The starting design is an antibody Fv set against a Cro/CI family transcriptional regulator from Enterobacterales, possibly a single domain of it. The structures and binding effects described here all come from computation, not measurement.

Target: MASMTLKEYVDKHGQVRTGVALGVTQIAISKALHSGRTIHISVDDNGTVSAYEIKQFPAKKNARNPCHV

Starting Fv: VH: EVQLVESGGGLVQPGGSLRLSCVASGLTVGNYQMSWVRQAPGKGLEWVSAIKARTGNAYYSDSVKGRFTISRDSSMNTLYLQMDSLRVEDTAVYFCARYGFVTEPDDLLPIWYLEYWGQGTLVTVSS VL: QSVVTQPPSVSAAPGQKVTISCSGGSFDIGDYGVSWYQQLPGTAPKLLIYDFDKRASGIPDRFSGSKSGTSATLDITGLQTGDEADYYCGTDPDFVGSWVFGGGTKLTVL

This is the structural model for those sequences.
Amino acid sequence: MASMTLKEYVDKHGQVRTGVALGVTQIAISKALHSGRTIHISVDDNGTVSAYEIKQFPAKKNARNPCHV
Amino acid sequence: EVQLVESGGGLVQPGGSLRLSCVASGLTVGNYQMSWVRQAPGKGLEWVSAIKARTGNAYYSDSVKGRFTISRDSSMNTLYLQMDSLRVEDTAVYFCARYGFVTEPDDLLPIWYLEYWGQGTLVTVSS
Amino acid sequence: QSVVTQPPSVSAAPGQKVTISCSGGSFDIGDYGVSWYQQLPGTAPKLLIYDFDKRASGIPDRFSGSKSGTSATLDITGLQTGDEADYYCGTDPDFVGSWVFGGGTKLTVL
């Protein structure tokens, strides 16, 4: 399944259309763009546009704050 | 074979309500974007409403927004259109349709079209 | 539908060709795909063409579509009396939430 980042998708289609595609408001798209999260867009076998977050595993924040190695 | 069969049409007075049903076979209603399209006697096609696959987000034309509600029931494999506050100008044959789509990997924008159609059910709003 | 324009009627003799246009004026319907529908008298619409030029299953190749600048066209060659119908174009200018049809074109085969 092909995908792209939320930023790439918004650059191609705009915040309003991206919001319509994902079923959220333009404001939600703007907040997500400025969140620093790694968000990707994909289209499934039924034409549903969806977003998912890629998080580092294990989480860097947890690894940075272990019991003081 | 995909079949869509509409029912629930009839004669209703202005201000009244009616619920249309579209029973599907050969597809699972919740897995597809679905639509209601209407056609007033002697007039062209007018898109009324759509419901997205999976999410169930609903979309409406400005002419029906606030008065009509699209929904679905997976257990009955049925799409619904609840029509409230009916007006004379809502008189039409109402068709149920299922979207098909194509997409390109480099822009991920589904290009939609209305692939399968039912035969319609007539709604007449008259005093 | 006010944003999508088709000629109200076209006509030609059997065996001839007609072309039906679909345009959005200042709106470029070509960005989001155009589909074409045939409605025979007293029947439901049937998909002919999707994504400008792709024929639906079972549609003969004398029906063809194309993109022309900021508009779309449907060509019908080898006209038959059974082609007498109303023809509609459709598009999704806002991607999901505002599907529109053209006003329709009545084809008469003389």
């Amino acid at each position: 399944m092909a995908s792209m980042t939320l930023k790439e998708y918004v650059d191609k289609h705009g915040q309003v259309r991206t919001g319509v595609a994902l079923g959220v408001t333009q404001i939600a798209i703007s907040k997500a763009l400025h969140s620093g999260r790694t968000i990707h867009i994909s289209v499934d076998d039924n034409g549903t546009v969806s977003a998912y977050e890629i998080k580092q595993f294990p989480a860097k924040k947890n690894a940075r704050n272990p019991c003081h190695v | 074979e995909v079949q869509l069969v509409e029912s629930g049409g009839g004669l209703v007075q202005p201000g009244g309500s009616l619920r249309l049903s579209c029973v599907a076979s050969g597809l699972t209603v919740g897995n597809y974007q679905m639509s209601w399209v209407r056609q007033a006697p002697g007039k062209g096609l007018e898109w009324v409403s759509a419901i997205k696959a999976r999410t169930g987000n609903a979309y409406y034309s400005d002419s029906v927004k606030g008065r009509f509600t699209i929904s679905r029931d997976s257990s009955m494999n049925t799409l619904y259109l609840q029509m409230d506050s009916l007006r004379v100008e809502d008189t039409a044959v109402y068709f149920c349709a299922r979207y098909g789509f194509v997409t390109e990997p480099d822009d991920l924008l589904p290009i939609w079209y209305l692939e399968y159609w039912g035969q319609g059910t007539l709604v007449t709003v008259s005093s | 539908q006010s944003v999508v324009t088709q000629p109200p009627s076209v006509s030609a003799a059997p065996g001839q060709k007609v072309t039906i246009s679909c345009s959005g004026g200042s709106f470029d319907i070509g960005d989001y795909g155009v589909s074409w529908y045939q409605q025979l008298p007293g029947t439901a619409p049937k998909l002919l063409i999707y994504d400008f030029d792709k024929r639906a299953s079972g549609i003969p190749d004398r029906f063809s579509g194309s993109k022309s600048g900021t508009s779309a066209t449907l060509d019908i060659t080898g006209l038959q009396t059974g082609d007498e119908a109303d023809y509609y174009c459709g598009t999704d200018p806002d991607f999901v939430g505002s599907w529109v049809f053209g006003g329709g074109t009545k084809l008469t085969v003389l």

Numbering is sequential along each chain. H: and L: mark the antibody's heavy and light chains, and unprefixed residues belong to the target.

CDR-H3 makes most of the interface. H:Phe101 lies across the Asp45–Gly47 turn, H:Pro110 meets strand residue Val49, and H:Leu108 nestles between the target's N-terminus and Tyr9. The backbone of H:Asp106 through H:Leu108 hydrogen-bonds to the helix carrying Tyr9, Lys12 and His13, while the light chain covers helical Arg17 and Val20. This is our first baseline.

## Variant 1: H:59 and L:95

We change H:tyrosine 59 to arginine and L:phenylalanine 95 to methionine. The tyrosine, in CDR-H2, has no lasting target contact; the phenylalanine, in CDR-L3, rests against Arg17.

The variant is predicted to bind more tightly and becomes the baseline. H:Arg59 also stays clear of the target, but L:Met95 reaches Arg17, Val20 and Ala21. A flexible chain may follow this helix better than a ring, though the two mutations cannot be separated.

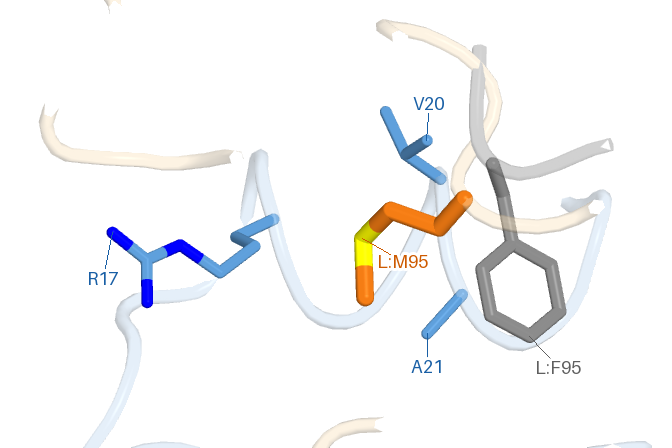
L:phenylalanine 95 to methionine beside Arg17, Val20 and Ala21, with the old binder laid onto the new pose (old side chain gray, new orange, target residues blue). Here and below, any dashes link polar atoms that lie close in one sampled model; the text follows the consensus of the predictions, so the two can differ.

## Variant 2: H:109

Next is H:leucine 109 to methionine, in CDR-H3. The leucine touches His13 and Arg17.

Predicted association is favored over the baseline, so the methionine is carried forward. It keeps His13 and trades Arg17 for Tyr9 and Ala21, suggesting that the unbranched chain finds more nonpolar surface.

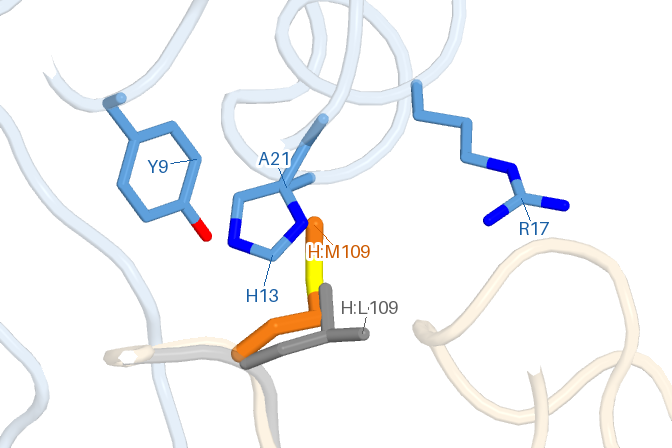
H:leucine 109 to methionine among Tyr9, His13, Arg17 and Ala21.

## Variant 3: H:54

In CDR-H2 we take H:arginine 54 to lysine. The arginine only grazes Asp44 and Asn46.

Computed affinity is about the same, and the baseline stands. Lysine makes no persistent contact, but it preserves the charge near this acidic turn, and there is probably little to lose.

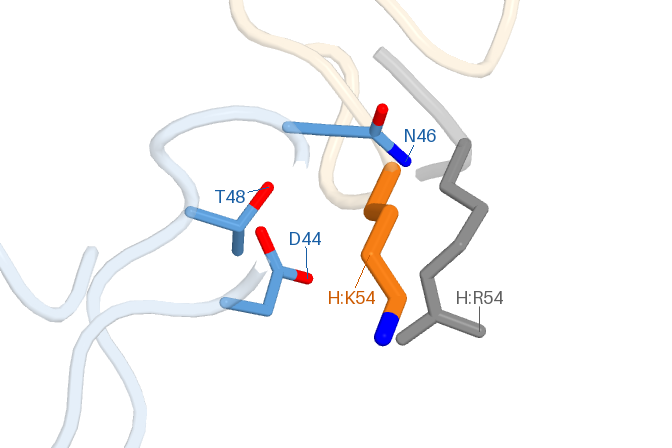
H:arginine 54 to lysine near Asp44, Asn46 and Thr48.

## Variant 4: H:103 and H:108

This pairs H:threonine 103 to valine with H:leucine 108 to valine. The threonine touches Val43. The leucine contacts Ala2, Ser3, Met4, Tyr9 and Val43, and its backbone hydrogen-bonds to Tyr9.

The modelled binding is looser, so neither is kept. H:Val103 still meets Val43, and H:Val108 adds Ile41 and Ser42, but the backbone bonds from H:108 to Tyr9 and H:107 to His13 disappear. The shorter, β-branched residue at H:108 may seat the loop less well.

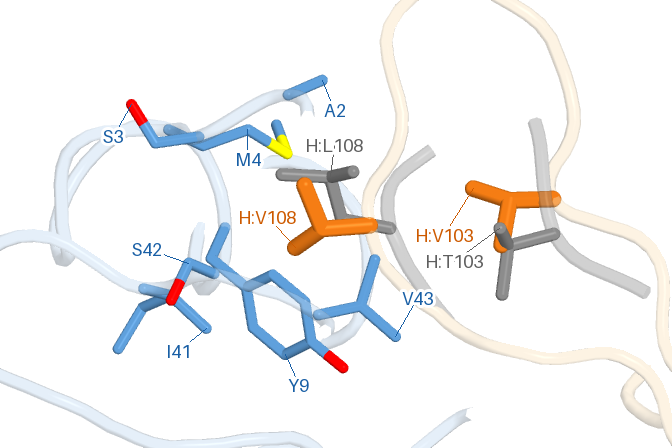
H:leucine 108 to valine and H:threonine 103 to valine, with Met4, Tyr9 and Ile41–Val43.

## Variant 5: H:108 and L:96

Here H:leucine 108 to valine comes with L:valine 96 to leucine. The heavy-chain leucine sits between the N-terminus, Tyr9 and Val43; the CDR-L3 valine covers Val20 and Ala21.

Association is predicted to be strongly disfavored, and we keep the baseline. The same backbone bonds vanish, pointing to the shared H:108 mutation. L:Leu96 holds Val20 but loses Ala21, which may add to the cost.

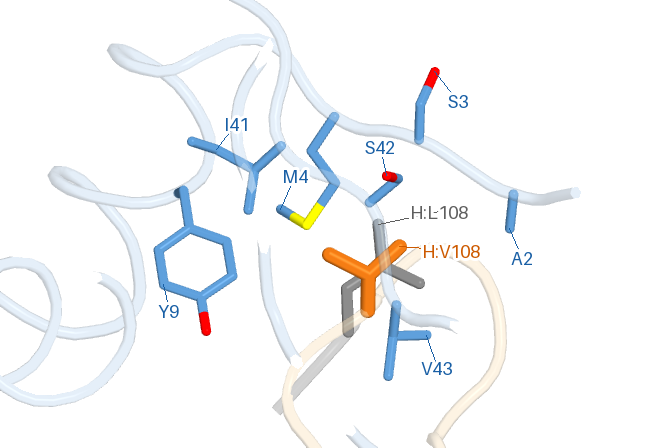
H:leucine 108 to valine, with Ala2–Met4, Tyr9 and Ile41–Val43.

## Variant 6: L:96

Now we try L:valine 96 to alanine alone, trimming the side chain that covers Val20 and Ala21.

Predicted affinity is essentially retained, and the baseline is unchanged. Alanine just brushes Val20, so the valine's contacts apparently contribute little.

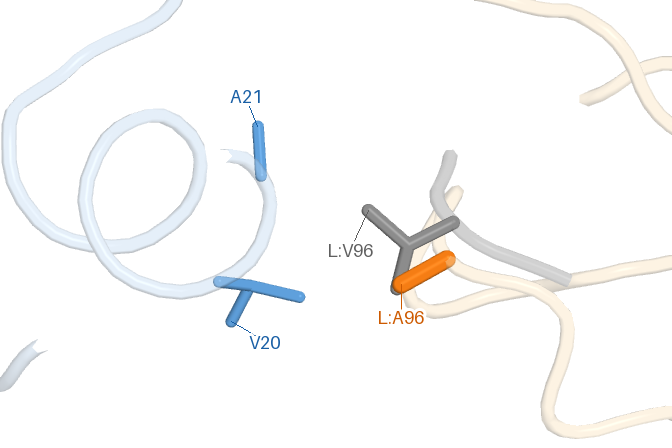
L:valine 96 to alanine opposite Val20 and Ala21.

## Variant 7: H:101 and H:107

The mutations are H:phenylalanine 101 to methionine and H:aspartate 107 to glutamate. The ring spans Asp45, Asn46 and Gly47, while the aspartate hydrogen-bonds to His13 through both backbone and side chain.

This binder is expected to be looser and is set aside. H:Met101 reaches only Gly47. H:Glu107 lies along Lys12 and His13, keeping the backbone bond but not the side-chain one. Either could matter; a flat ring plausibly suits the exposed backbone of a glycine turn better than methionine does.

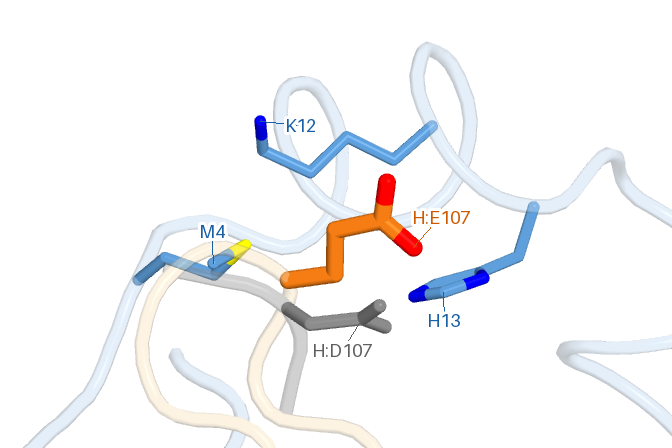
H:aspartate 107 to glutamate, with Met4, Lys12 and His13.

## Variant 8: H:52 and H:103

We combine H:lysine 52 to glutamine with H:threonine 103 to valine. The CDR-H2 lysine skims Val20 and Ala21, and the threonine touches Val43.

The prediction favors association, giving a new baseline. H:Gln52 makes no stable contact, and H:Val103 stays on Val43. Removing a charge and a hydroxyl near nonpolar surface could each help. The result also suggests that H:Val108 was the liability in variant 4.

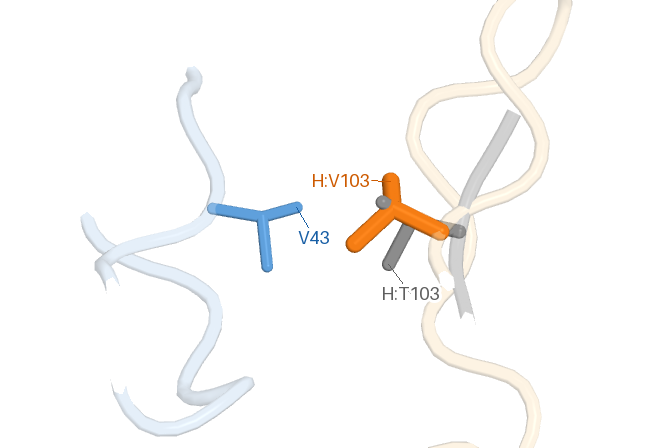
H:threonine 103 to valine beside Val43.

## Variant 9: H:101 and L:93

This takes H:phenylalanine 101 to lysine and L:proline 93 to asparagine. The ring currently covers Asn46 and Gly47; the CDR-L3 proline lightly touches Arg17.

Predicted affinity falls sharply, and both are dropped. The complex has no reliable placement, so we cannot read its contacts. Losing the ring or freeing the light-chain loop might be responsible.

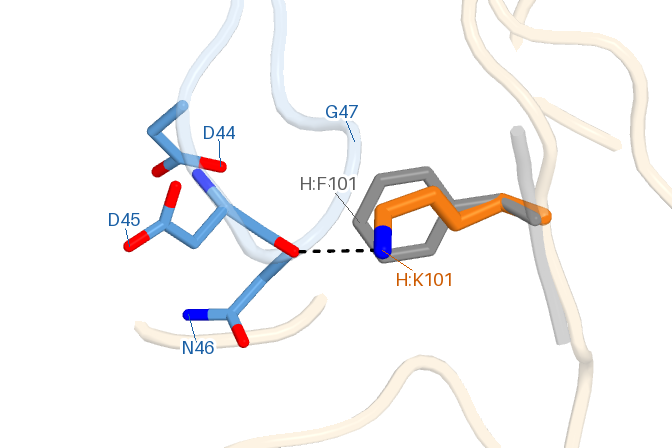
H:phenylalanine 101 to lysine at Asp44–Gly47.

## Variant 10: H:108 and H:110

Here we have H:leucine 108 to phenylalanine and H:proline 110 to asparagine. The leucine contacts Ala2 through Met4 and Tyr9, and the proline lies against Val43 and Val49.

Modelled binding is much looser, leaving the baseline in place. Again the docking is uncertain. Phenylalanine may crowd the leucine's site, while asparagine puts a polar group against two valines and removes a backbone constraint.

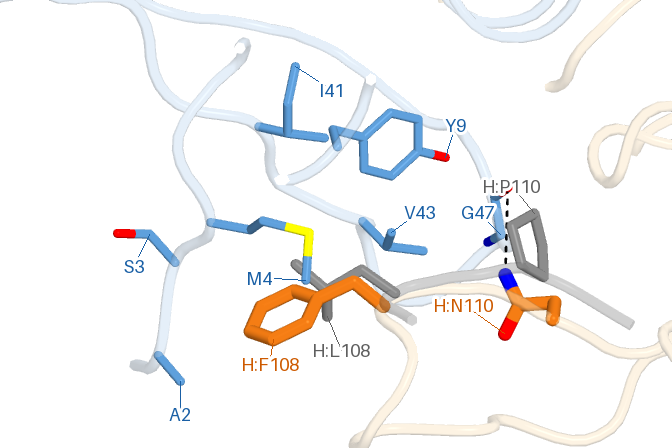
H:leucine 108 to phenylalanine and H:proline 110 to asparagine, with Met4, Tyr9, Val43 and Gly47.

## Variant 11: H:107 and H:109

We change H:aspartate 107 to isoleucine and H:methionine 109 to isoleucine. The aspartate lies along Lys12 and His13, with a salt bridge to the former and a backbone bond to the latter. The methionine touches His13.

Computed association is favored, and this becomes the baseline. H:Ile107 gives up the salt bridge but keeps the packing and backbone bond, so the charge appears dispensable. H:Ile109 makes only glancing contacts. Elsewhere, H:Leu108 regains Val43, and Arg17 gains a salt bridge from L:Asp31 and a hydrogen bond from L:Tyr32. The benefit may therefore come from how the whole Fv settles.

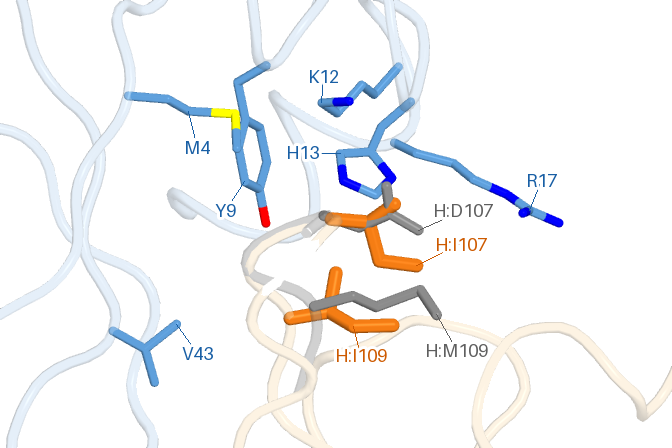
H:aspartate 107 to isoleucine and H:methionine 109 to isoleucine, with Tyr9, Lys12, His13, Arg17 and Val43.

## Variant 12: H:108 and L:32

Now H:leucine 108 to valine joins L:tyrosine 32 to leucine. H:Leu108 touches the N-terminus, Tyr9 and Val43; the CDR-L1 tyrosine leans against Arg17 and hydrogen-bonds to it.

Predicted affinity diminishes, and the baseline holds. H:Val108 keeps its Tyr9 bond this time but exchanges Val43 for Ser42. L:Leu32, with neither ring nor hydroxyl, scarcely reaches Arg17, and the L:Asp31 salt bridge goes too. Both sites plausibly contribute.

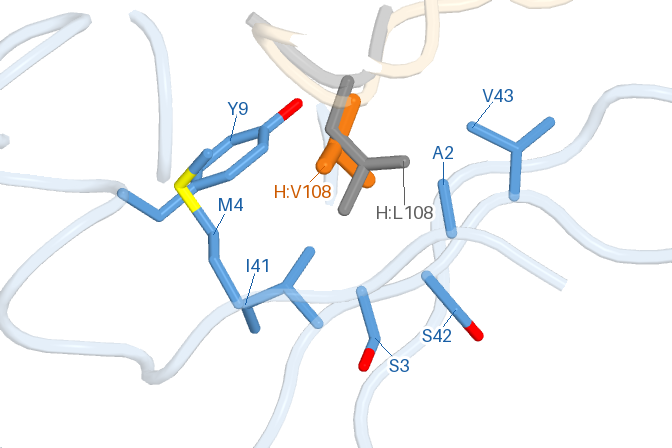
H:leucine 108 to valine, with Ala2–Met4, Tyr9, Ser42 and Val43.

## Variant 13: H:102 and H:105

This pairs H:valine 102 to threonine with H:proline 105 to glutamate. Both sit in CDR-H3 without sustained target contact.

The binder is predicted to be far looser and is not kept. No trustworthy pose emerges, and contacts offer no explanation. These residues may help hold the loop in shape.

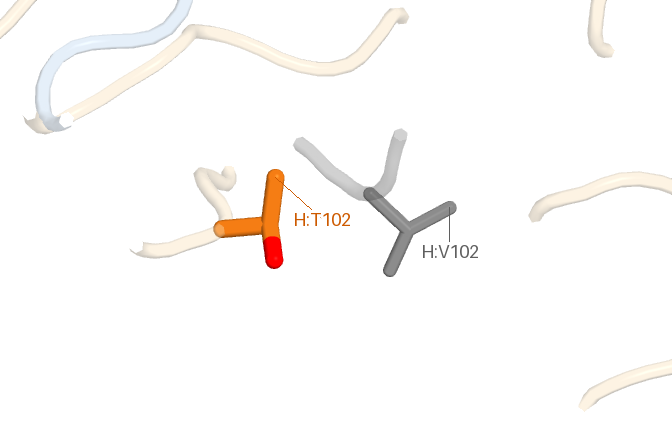
H:valine 102 to threonine, with the variant laid onto the earlier design's pose and no target residue close enough to draw.

## Variant 14: H:105 and H:108

Here H:proline 105 to glutamate accompanies H:leucine 108 to valine. The proline stands off the target, while the leucine contacts the N-terminus, Tyr9 and Val43.

Modelled association is strongly disfavored, so we discard the pair. H:Glu105 touches Ala2, H:Val108 again swaps Val43 for Ser42, and the L:Asp31 salt bridge is lost. Both variants lacking this proline fare very poorly, consistent with a structural role.

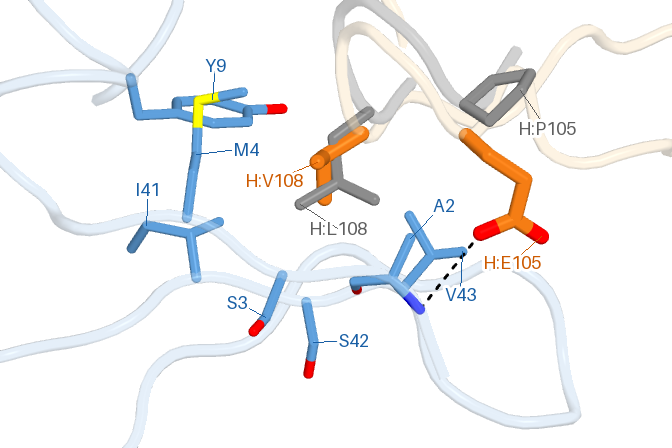
H:leucine 108 to valine and H:proline 105 to glutamate, with Ala2–Met4, Tyr9, Ser42 and Val43.

## Variant 15: H:101 and L:96

We try H:phenylalanine 101 to leucine with L:valine 96 to leucine. The ring spans Asp45 through Gly47, and the valine covers Val20 and Ala21.

Computed affinity declines, and the baseline remains. H:Leu101 loses Asp45, L:Leu96 has no regular contact, and the L:Tyr32 bond to Arg17 disappears. Since alanine is tolerated at L:96, I suspect the lost ring or leucine's extra bulk at L:96, more than the lost valine contacts.

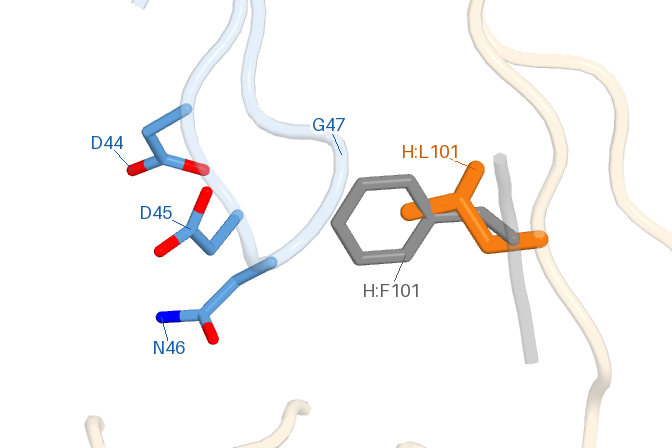
H:phenylalanine 101 to leucine at Asp44–Gly47.

## The resulting design

The best design is variant 11, predicted to bind far better than the start, with a confidently modelled interface. It carries H:Gln52, H:Arg59, H:Val103, H:Ile107, H:Ile109 and L:Met95.

Final Fv: VH: EVQLVESGGGLVQPGGSLRLSCVASGLTVGNYQMSWVRQAPGKGLEWVSAIQARTGNARYSDSVKGRFTISRDSSMNTLYLQMDSLRVEDTAVYFCARYGFVVEPDILIPIWYLEYWGQGTLVTVSS VL: QSVVTQPPSVSAAPGQKVTISCSGGSFDIGDYGVSWYQQLPGTAPKLLIYDFDKRASGIPDRFSGSKSGTSATLDITGLQTGDEADYYCGTDPDMVGSWVFGGGTKLTVL

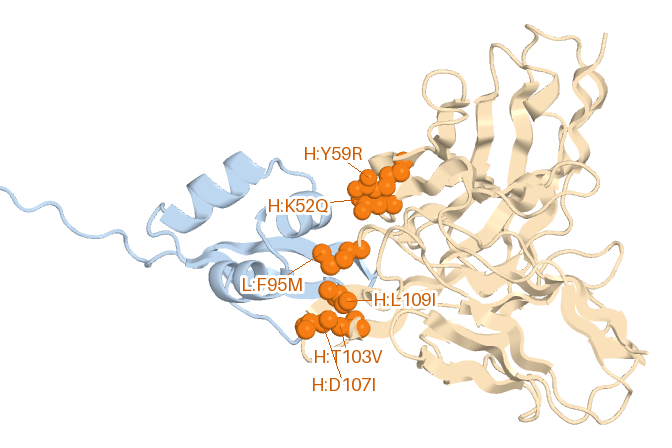
The final complex, with the target pale blue, the binder pale orange and side chains that differ from the start as orange spheres.

The predictions favor a largely hydrophobic CDR-H3, with leucine at H:108 between the N-terminus, Tyr9 and Val43, phenylalanine at H:101 over the Asp45–Gly47 turn, and H:Val103 and H:Pro110 against Val43. At H:107, isoleucine serves well along Lys12 and His13, with the backbone bond preserved. Methionine or isoleucine suits H:109, and methionine suits L:95. Arg17 is met by polar partners, L:Asp31 and L:Tyr32, while H:54 accepts either arginine or lysine and L:96 either valine or alanine.

They disfavor valine or phenylalanine at H:108, nonaromatic replacements at H:101, leucine at L:32 or L:96, and replacing the prolines at H:105, H:110 and L:93. All those mutations come in pairs, so the firmest warnings are the recurring ones: keep H:Leu108, H:Phe101 and H:Pro105, even though that proline has no lasting contact with the target.